# Fitting a minibinder to a STAS domain, change by change

A methionine sits at the end of a helix in the STAS domain-containing protein from Sporosarcina. With nearby leucines, it forms a greasy patch bordered by charged side chains and a loop. Our 92-residue minibinder faces this site with its first and fourth helices.

Target: MNQIKEIEQLKATIAKYEEIISETSVPIITSIIDNTILLPIVGYIDKERMERIRTKVLEYAGEHRNTEAAVFDFSSIRLSDEEGLEMLTLELQLMQSELQLMGIRPIMVGFTPPFVRQMVSSGVSSEVESYANFKAALQTLMGEKGLSFSKD

Starting binder: SAMLDKLIDQMELVLEAYYKRKKKESAEGLADAIDAEFEKVISDLEKAIQGAAPDYASVKKALLDVFANNPSLTKKVAKALLYHVDYEFANN

Predicted complex (target, then binder):
Amino acid sequence: MNQIKEIEQLKATIAKYEEIISETSVPIITSIIDNTILLPIVGYIDKERMERIRTKVLEYAGEHRNTEAAVFDFSSIRLSDEEGLEMLTLELQLMQSELQLMGIRPIMVGFTPPFVRQMVSSGVSSEVESYANFKAALQTLMGEKGLSFSKD
Amino acid sequence: SAMLDKLIDQMELVLEAYYKRKKKESAEGLADAIDAEFEKVISDLEKAIQGAAPDYASVKKALLDVFANNPSLTKKVAKALLYHVDYEFANN
Repeated sequence: MNQIKEIEQLKATIAKYEEIISETSVPIITSIIDNTILLPIVGYIDKERMERIRTKVLEYAGEHRNTEAAVFDFSSIRLSDEEGLEMLTLELQLMQSELQLMGIRPIMVGFTPPFVRQMVSSGVSSEVESYANFKAALQTLMGEKGLSFSKD
Repeated sequence: SAMLDKLIDQMELVLEAYYKRKKKESAEGLADAIDAEFEKVISDLEKAIQGAAPDYASVKKALLDVFANNPSLTKKVAKALLYHVDYEFANN
């Protein structure tokens, strides 16, 4: 009886931590540009985390039906090994296909040199809208909407 | 199988988001028809994939049968779901 109660308490604690990790590991931030969301991706990336990111983005897109662009910032990611880079490439292709189906423009910023080399060798980089940093992506999106920092 | 159940769940996530957005873009009064289309597609998808052998060819054929039975699905939707099958079997 005591061991059964302890196991149930451990399961509840694990479920609570998994919920916290899910909420903190996939931040979706609204931007100053209407109908555009920002996803700062920080830290280690594996298949399970990419699946969580994809799930959260798709859920958001269904609930916020006017979303038109999603900017993924990869400048601070870490990959556990070379197989992680290949996995990330495949996960990005899947997410891009699904977002484009929704009419959501997927934009990538901050790719590291090793990741860029992997994407080029796999043929992905020619199909993905990307910018060196977030500022460049914002300048492009604002220019398309006729907005400028200097046009007051 | 567990792999097929996961595949179905992931495809349903995509379809749910797609149909929610399709309702926003539709003319007023079409929401019930769009909901009925979604429910039929999901029902057909679950039956077809759950009945398939857990190999690439069987799952792909089952999915193509879903498209044949649901001609309202666009080429974009069909391509996205087929790519998901390709992805799942490439990572196994």

All structures and binding outcomes here are computational estimates, and none has been measured. Each variant is built on the running best and compared with it.

## Q10R + Y83D

The binder's Gln10, on helix 1, grazes target Glu51 and Arg54. Its Tyr83, on helix 4, hydrogen-bonds to target Gln93 and rests against Leu94. Together, these changes are expected to raise affinity.

Arg10 forms salt bridges with target Glu51 and Glu91, while binder Lys6 loses its bridge to Glu51. Asp83 hydrogen-bonds to target Ser97. Arginine plausibly suits its acidic neighbors, but either change could be responsible. Both carry forward.

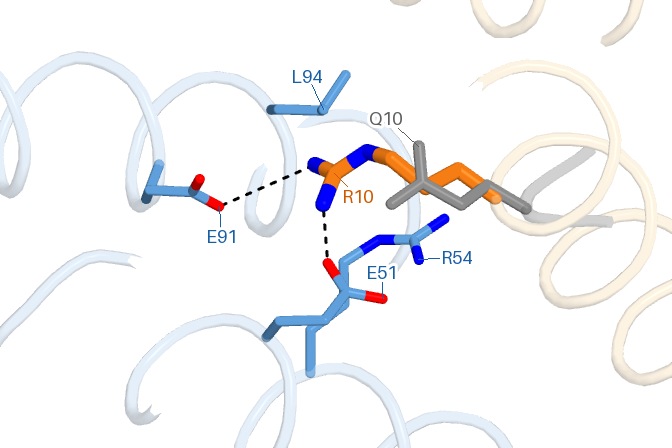
Q10R, with the old side chain gray, the new one orange, and target Glu51, Arg54, Glu91 and Leu94 blue. Only one of the repeated predictions is pictured each time, with dashes for its possible hydrogen bonds; the text goes by what most predictions agree on, which may be fewer bonds.

## A17R

Binder Ala17, on helix 1, nestles against target Leu58 and Met102. Under A17R, the interface is predicted to become much weaker. No reliable pose emerges, probably because this snug, greasy spot cannot house a long, charged side chain.

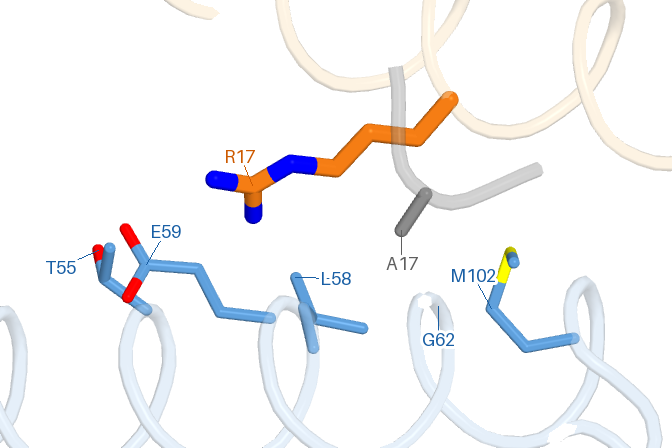
A17R beside target Leu58, Gly62 and Met102.

## K6I + R21P

On helix 1, binder Lys6 lies near the like-charged target Lys47. Binder Arg21 hydrogen-bonds to the target backbone at Ala61, His64, Arg65, Thr67 and Met102. The prediction for this pair: strongly unfavorable.

The binder cannot be placed with confidence. Proline is the likelier culprit, since it strains helices and cannot supply arginine's hydrogen bonds.

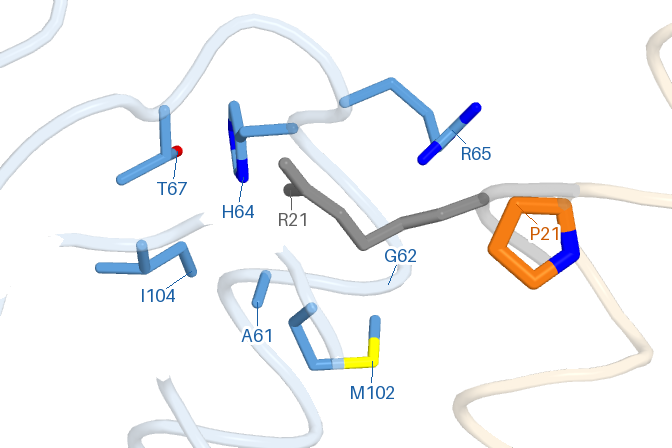
R21P among target Ala61, His64, Arg65, Thr67 and Met102.

## V14I + R21N

Binder Val14, on helix 1, leans on target Glu98, while binder Arg21 holds the backbone in and around the target's loop. These changes are expected to lower affinity sharply.

Ile14 still touches Glu98, but Asn21 keeps only the Ala61 hydrogen bond, and binder Arg10 shifts partners. Asparagine is probably too short to span the loop.

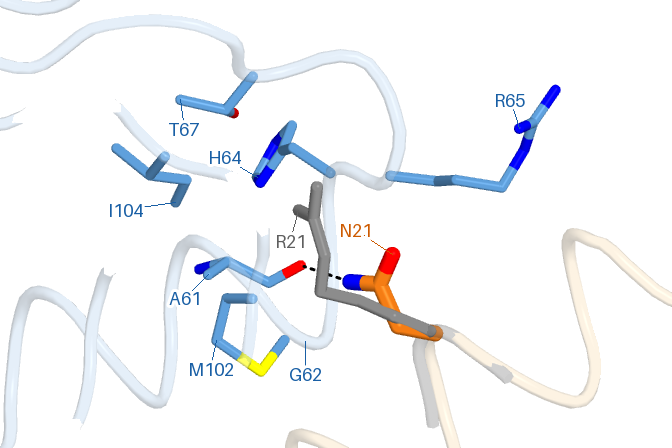
R21N with target Ala61, Arg65 and Met102.

## A80R

Binder Ala80, on helix 4, just brushes target Ser97 and Leu101. With A80R, the modelled interface becomes much weaker.

Arg80 presses against both residues, and binder Arg10 stops resting on target Glu51. The contacts don't explain so large a loss, though the added bulk may disturb how the helices sit.

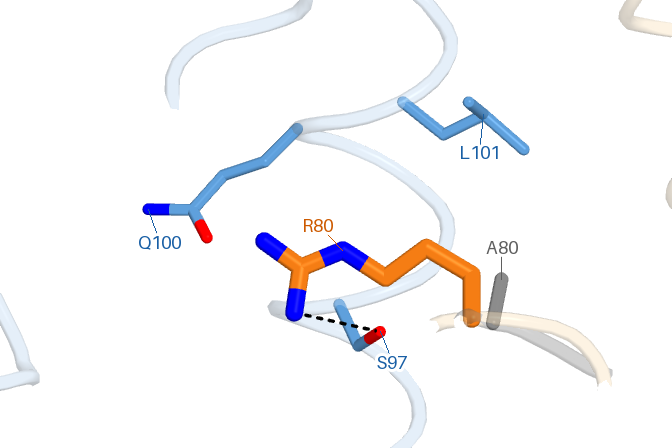
A80R facing target Ser97, Gln100 and Leu101.

## Y18Q

Binder Tyr18, on helix 1, lies against target Leu101. The computed effect of Y18Q is strongly unfavorable. No dependable pose results, suggesting that polar glutamine is a poor substitute for a broad ring over leucine.

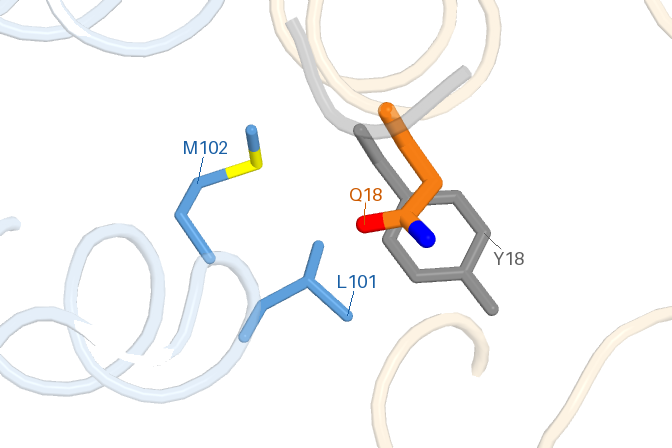
Y18Q next to target Leu101 and Met102.

## K6L

Binder Lys6 still sits near the positive charge of target Lys47. K6L is expected to leave affinity about intact. Leu6 makes no lasting target contact, so any repulsion it relieves is probably minor. Lysine stays.

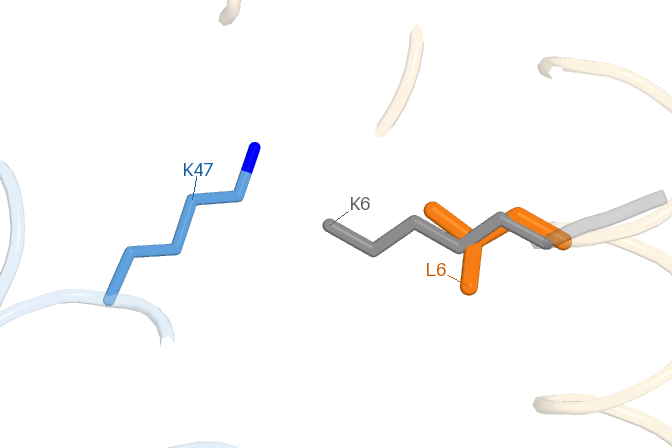
K6L near target Lys47.

## K24A

Binder Lys24, on helix 1, hydrogen-bonds to the backbone of target Gly62 and Glu63, and meets Arg65 through packing and a backbone hydrogen bond. Under K24A, the interface is predicted to become stronger.

Ala24 still rests on Arg65. The contacts offer no clear explanation, though pinning down a flexible lysine may cost more than its bonds return. K24A joins the running best.

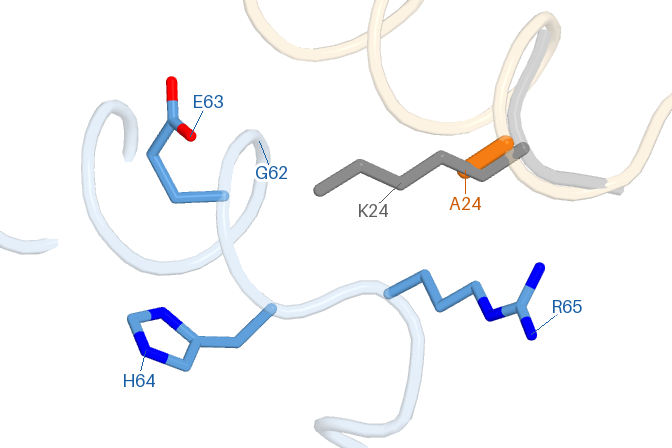
K24A alongside target Gly62, Glu63, His64 and Arg65.

## R10E + F67L

Binder Arg10 bridges to target Glu51 and Glu91, while binder Phe67, on helix 3, has no regular target partner. The predicted verdict: unfavorable.

Glu10 gains a salt bridge to target Arg54 but puts negative charge beside Glu51. The reversal plausibly costs more than it gains, although Leu67, also away from the interface, could affect the binder's fold.

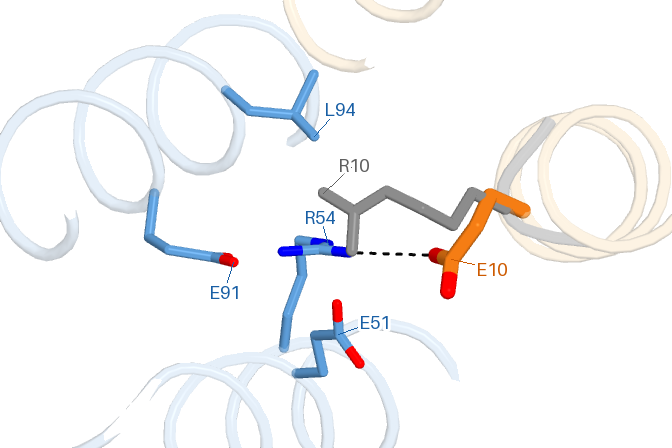
R10E among target Glu51, Arg54 and Glu91.

## V77I

Binder Val77, on helix 4, touches target Leu101. V77I is expected to leave affinity essentially unchanged. Ile77 makes the same contact, so the extra carbon apparently adds little, and valine stays.

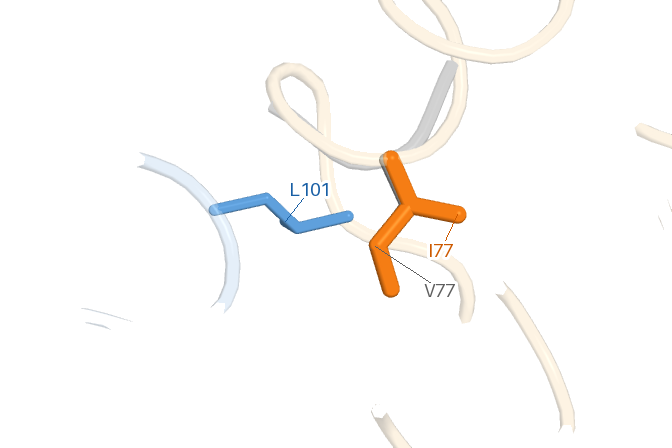
V77I beside target Leu101.

## K6Y + K79F

Binder Lys6 neighbors target Lys47, and binder Lys79, on helix 4, makes no consistent target contact. With both changed, the modelled interface is neither stronger nor weaker.

Tyr6 rests on and hydrogen-bonds to target Glu51, while Phe79 finds no partner. Binder Arg10 loses its Glu51 bridge, so gains and losses may cancel. Neither change is kept.

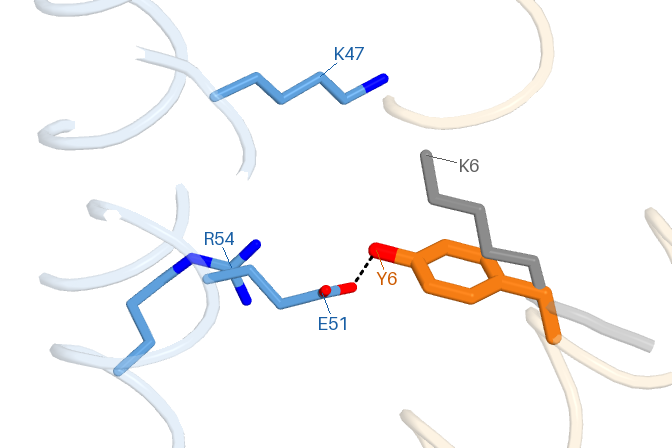
K6Y with target Lys47, Glu51 and Arg54.

## R21M + A24D

Binder Arg21 bonds to the target loop's backbone, and binder Ala24 touches Arg65 in that loop. The forecast for this pair: strongly unfavorable.

No trustworthy pose emerges. Methionine is long, but its side chain cannot donate hydrogen bonds, which is a likely cause. Asp24 may contribute too.

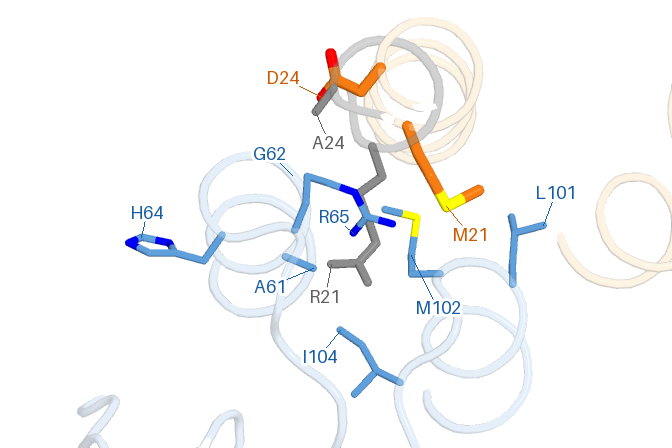
R21M and A24D near target Ala61, His64, Arg65 and Met102.

## Y18I + K20T

Binder Tyr18 covers target Leu101. Its helix 1 neighbor Lys20 lies against target Gly62 and forms a salt bridge with Glu63. These changes are expected to lower affinity.

Ile18 only skims target Leu101 and Met102, and Thr20 keeps the Gly62 contact without the bridge. Either loss could matter, and a new contact from binder Lys76 to Leu101 apparently does not compensate.

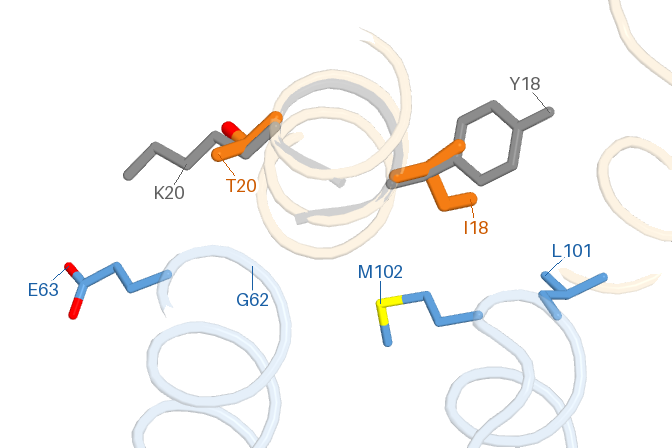
Y18I and K20T with target Gly62, Glu63, Leu101 and Met102.

## L13D + Y87F

Binder Leu13, on helix 1, sits against target Thr55 and Leu58. Binder Tyr87, on helix 4, touches target Lys47, Leu90 and Leu94 and hydrogen-bonds to Glu91. Under this pair, the interface is predicted to weaken greatly.

Asp13 trades its packing for a salt bridge to target Arg54. Phe87 keeps most of the ring's contacts but loses the hydrogen bond. Charge in a greasy spot may be the larger problem, though neither change is tested alone.

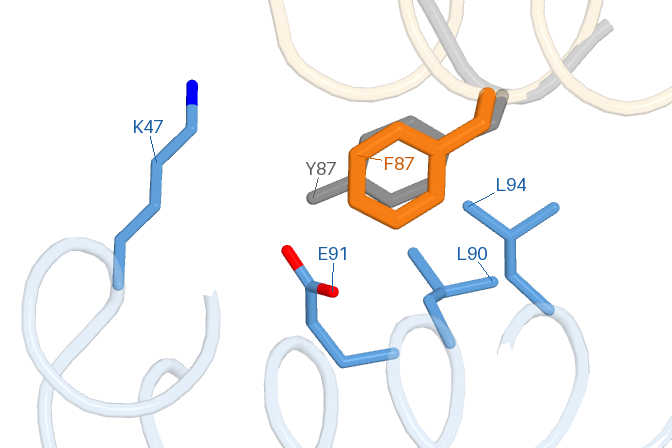
Y87F among target Lys47, Leu90, Glu91 and Leu94.

## E25K + H84E

Binder Glu25, on helix 1, grazes target Arg65. Binder His84, on helix 4, hydrogen-bonds to target Arg54 and Glu98 and touches Leu94. The computed effect: favorable.

Lys25 remains peripheral, and Glu84 lies against Leu94 and Glu98 despite sharing the latter's charge. Binder Arg10 shifts from target Arg54 to hydrogen-bond with Thr55 and bridge to Glu98, while binder Ala80 settles onto target Leu101. The benefit may therefore be indirect, and neither change can claim it alone. Both carry forward.

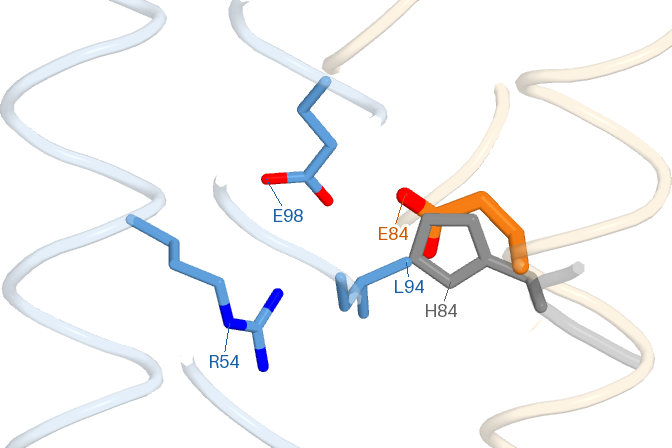
H84E facing target Arg54, Leu94 and Glu98.

## Y87W

Binder Tyr87 now rests on target Glu91 and Leu94, hydrogen-bonding to the glutamate. Y87W is expected to lower affinity.

Trp87 keeps those contacts and also reaches target Lys47, Glu51 and Leu90. However, binder Arg10 loses its bridge to target Glu98, and binder Ala80 and Asp83 lose packing. The larger ring may gain its contacts at the expense of the overall fit.

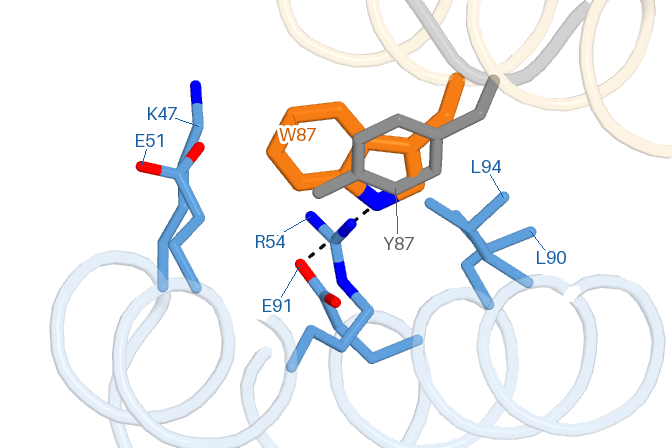
Y87W with target Lys47, Glu51, Leu90, Glu91 and Leu94.

## K20L + Y87D

Binder Lys20 pairs with target Glu63, and binder Tyr87 with target Glu91 and Leu94. Under these changes, the predicted interface becomes far weaker.

The binder's placement is uncertain. Leucine cannot form the salt bridge, and aspartate would replace a ring with negative charge near Glu91, so both may hurt.

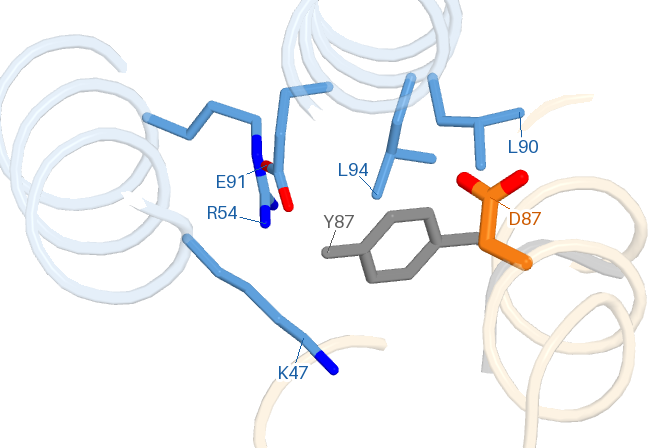
Y87D laid onto the earlier design's pose, near target Leu90, Glu91 and Leu94.

## Y18T + R21K

Binder Tyr18 lies across target Leu101 and Met102, while binder Arg21 holds the target's loop. The prediction here: strongly unfavorable.

No convincing pose appears. Lysine keeps the charge but lacks arginine's forked array of hydrogen-bond donors, and threonine covers far less surface than tyrosine. Either could account for the loss.

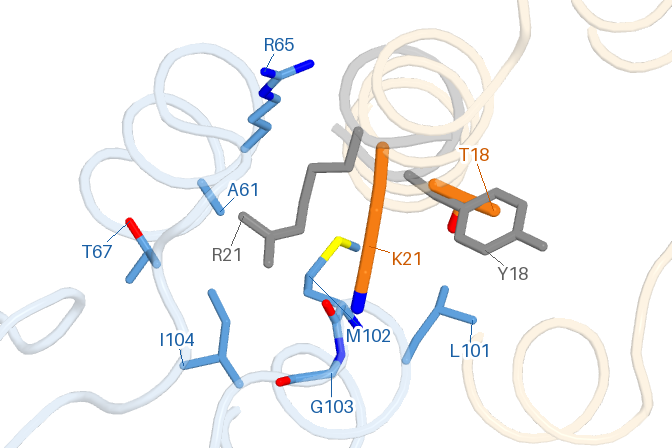
Y18T and R21K laid onto the earlier design's pose, near target Ala61, Arg65, Leu101 and Met102.

## What this target wants

The overall best design carries Q10R + K24A + E25K + Y83D + H84E. Its interface is confidently modelled, and it is predicted to bind far better than the start.

Final binder: SAMLDKLIDRMELVLEAYYKRKKAKSAEGLADAIDAEFEKVISDLEKAIQGAAPDYASVKKALLDVFANNPSLTKKVAKALLDEVDYEFANN

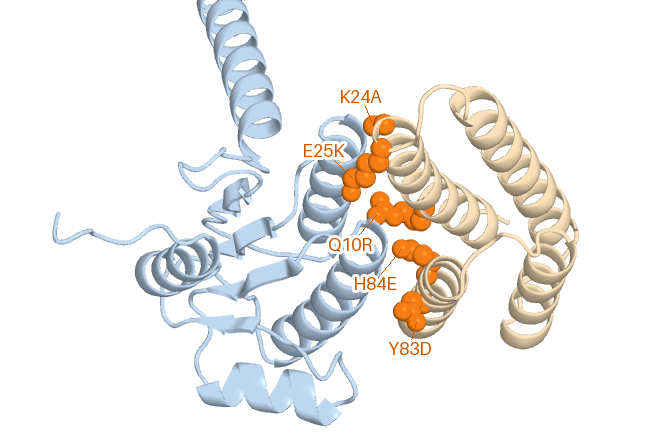
The final complex, with the target pale blue, the binder pale orange, and side chains that differ from the start as orange spheres.

On the binder's helix 1, the predictions favor Arg21 reaching the target loop's backbone. Every variant replacing it fares far worse, though each carries a second change. They also favor nonpolar Leu13, small Ala17 and aromatic Tyr18 over the target's patch of Leu58, Leu101 and Met102, with positive Arg10 and Lys20 meeting the target's surrounding glutamates. Alanine is preferred to lysine at position 24.

On helix 4, they favor a small residue at 80 and tyrosine at 87, offering both a ring and a hydrogen bond to target Glu91. Acidic residues fit at 83 and 84, although their individual benefit is untested. Binder positions 6, 77 and 79 tolerate the changes tried.

The predictions argue against bulky, charged residues at 17 or 80 and against losing the ring at 18. Less directly, they discourage negative charge at 10, 13 or 87. Extra contacts alone do not promise a better predicted fit.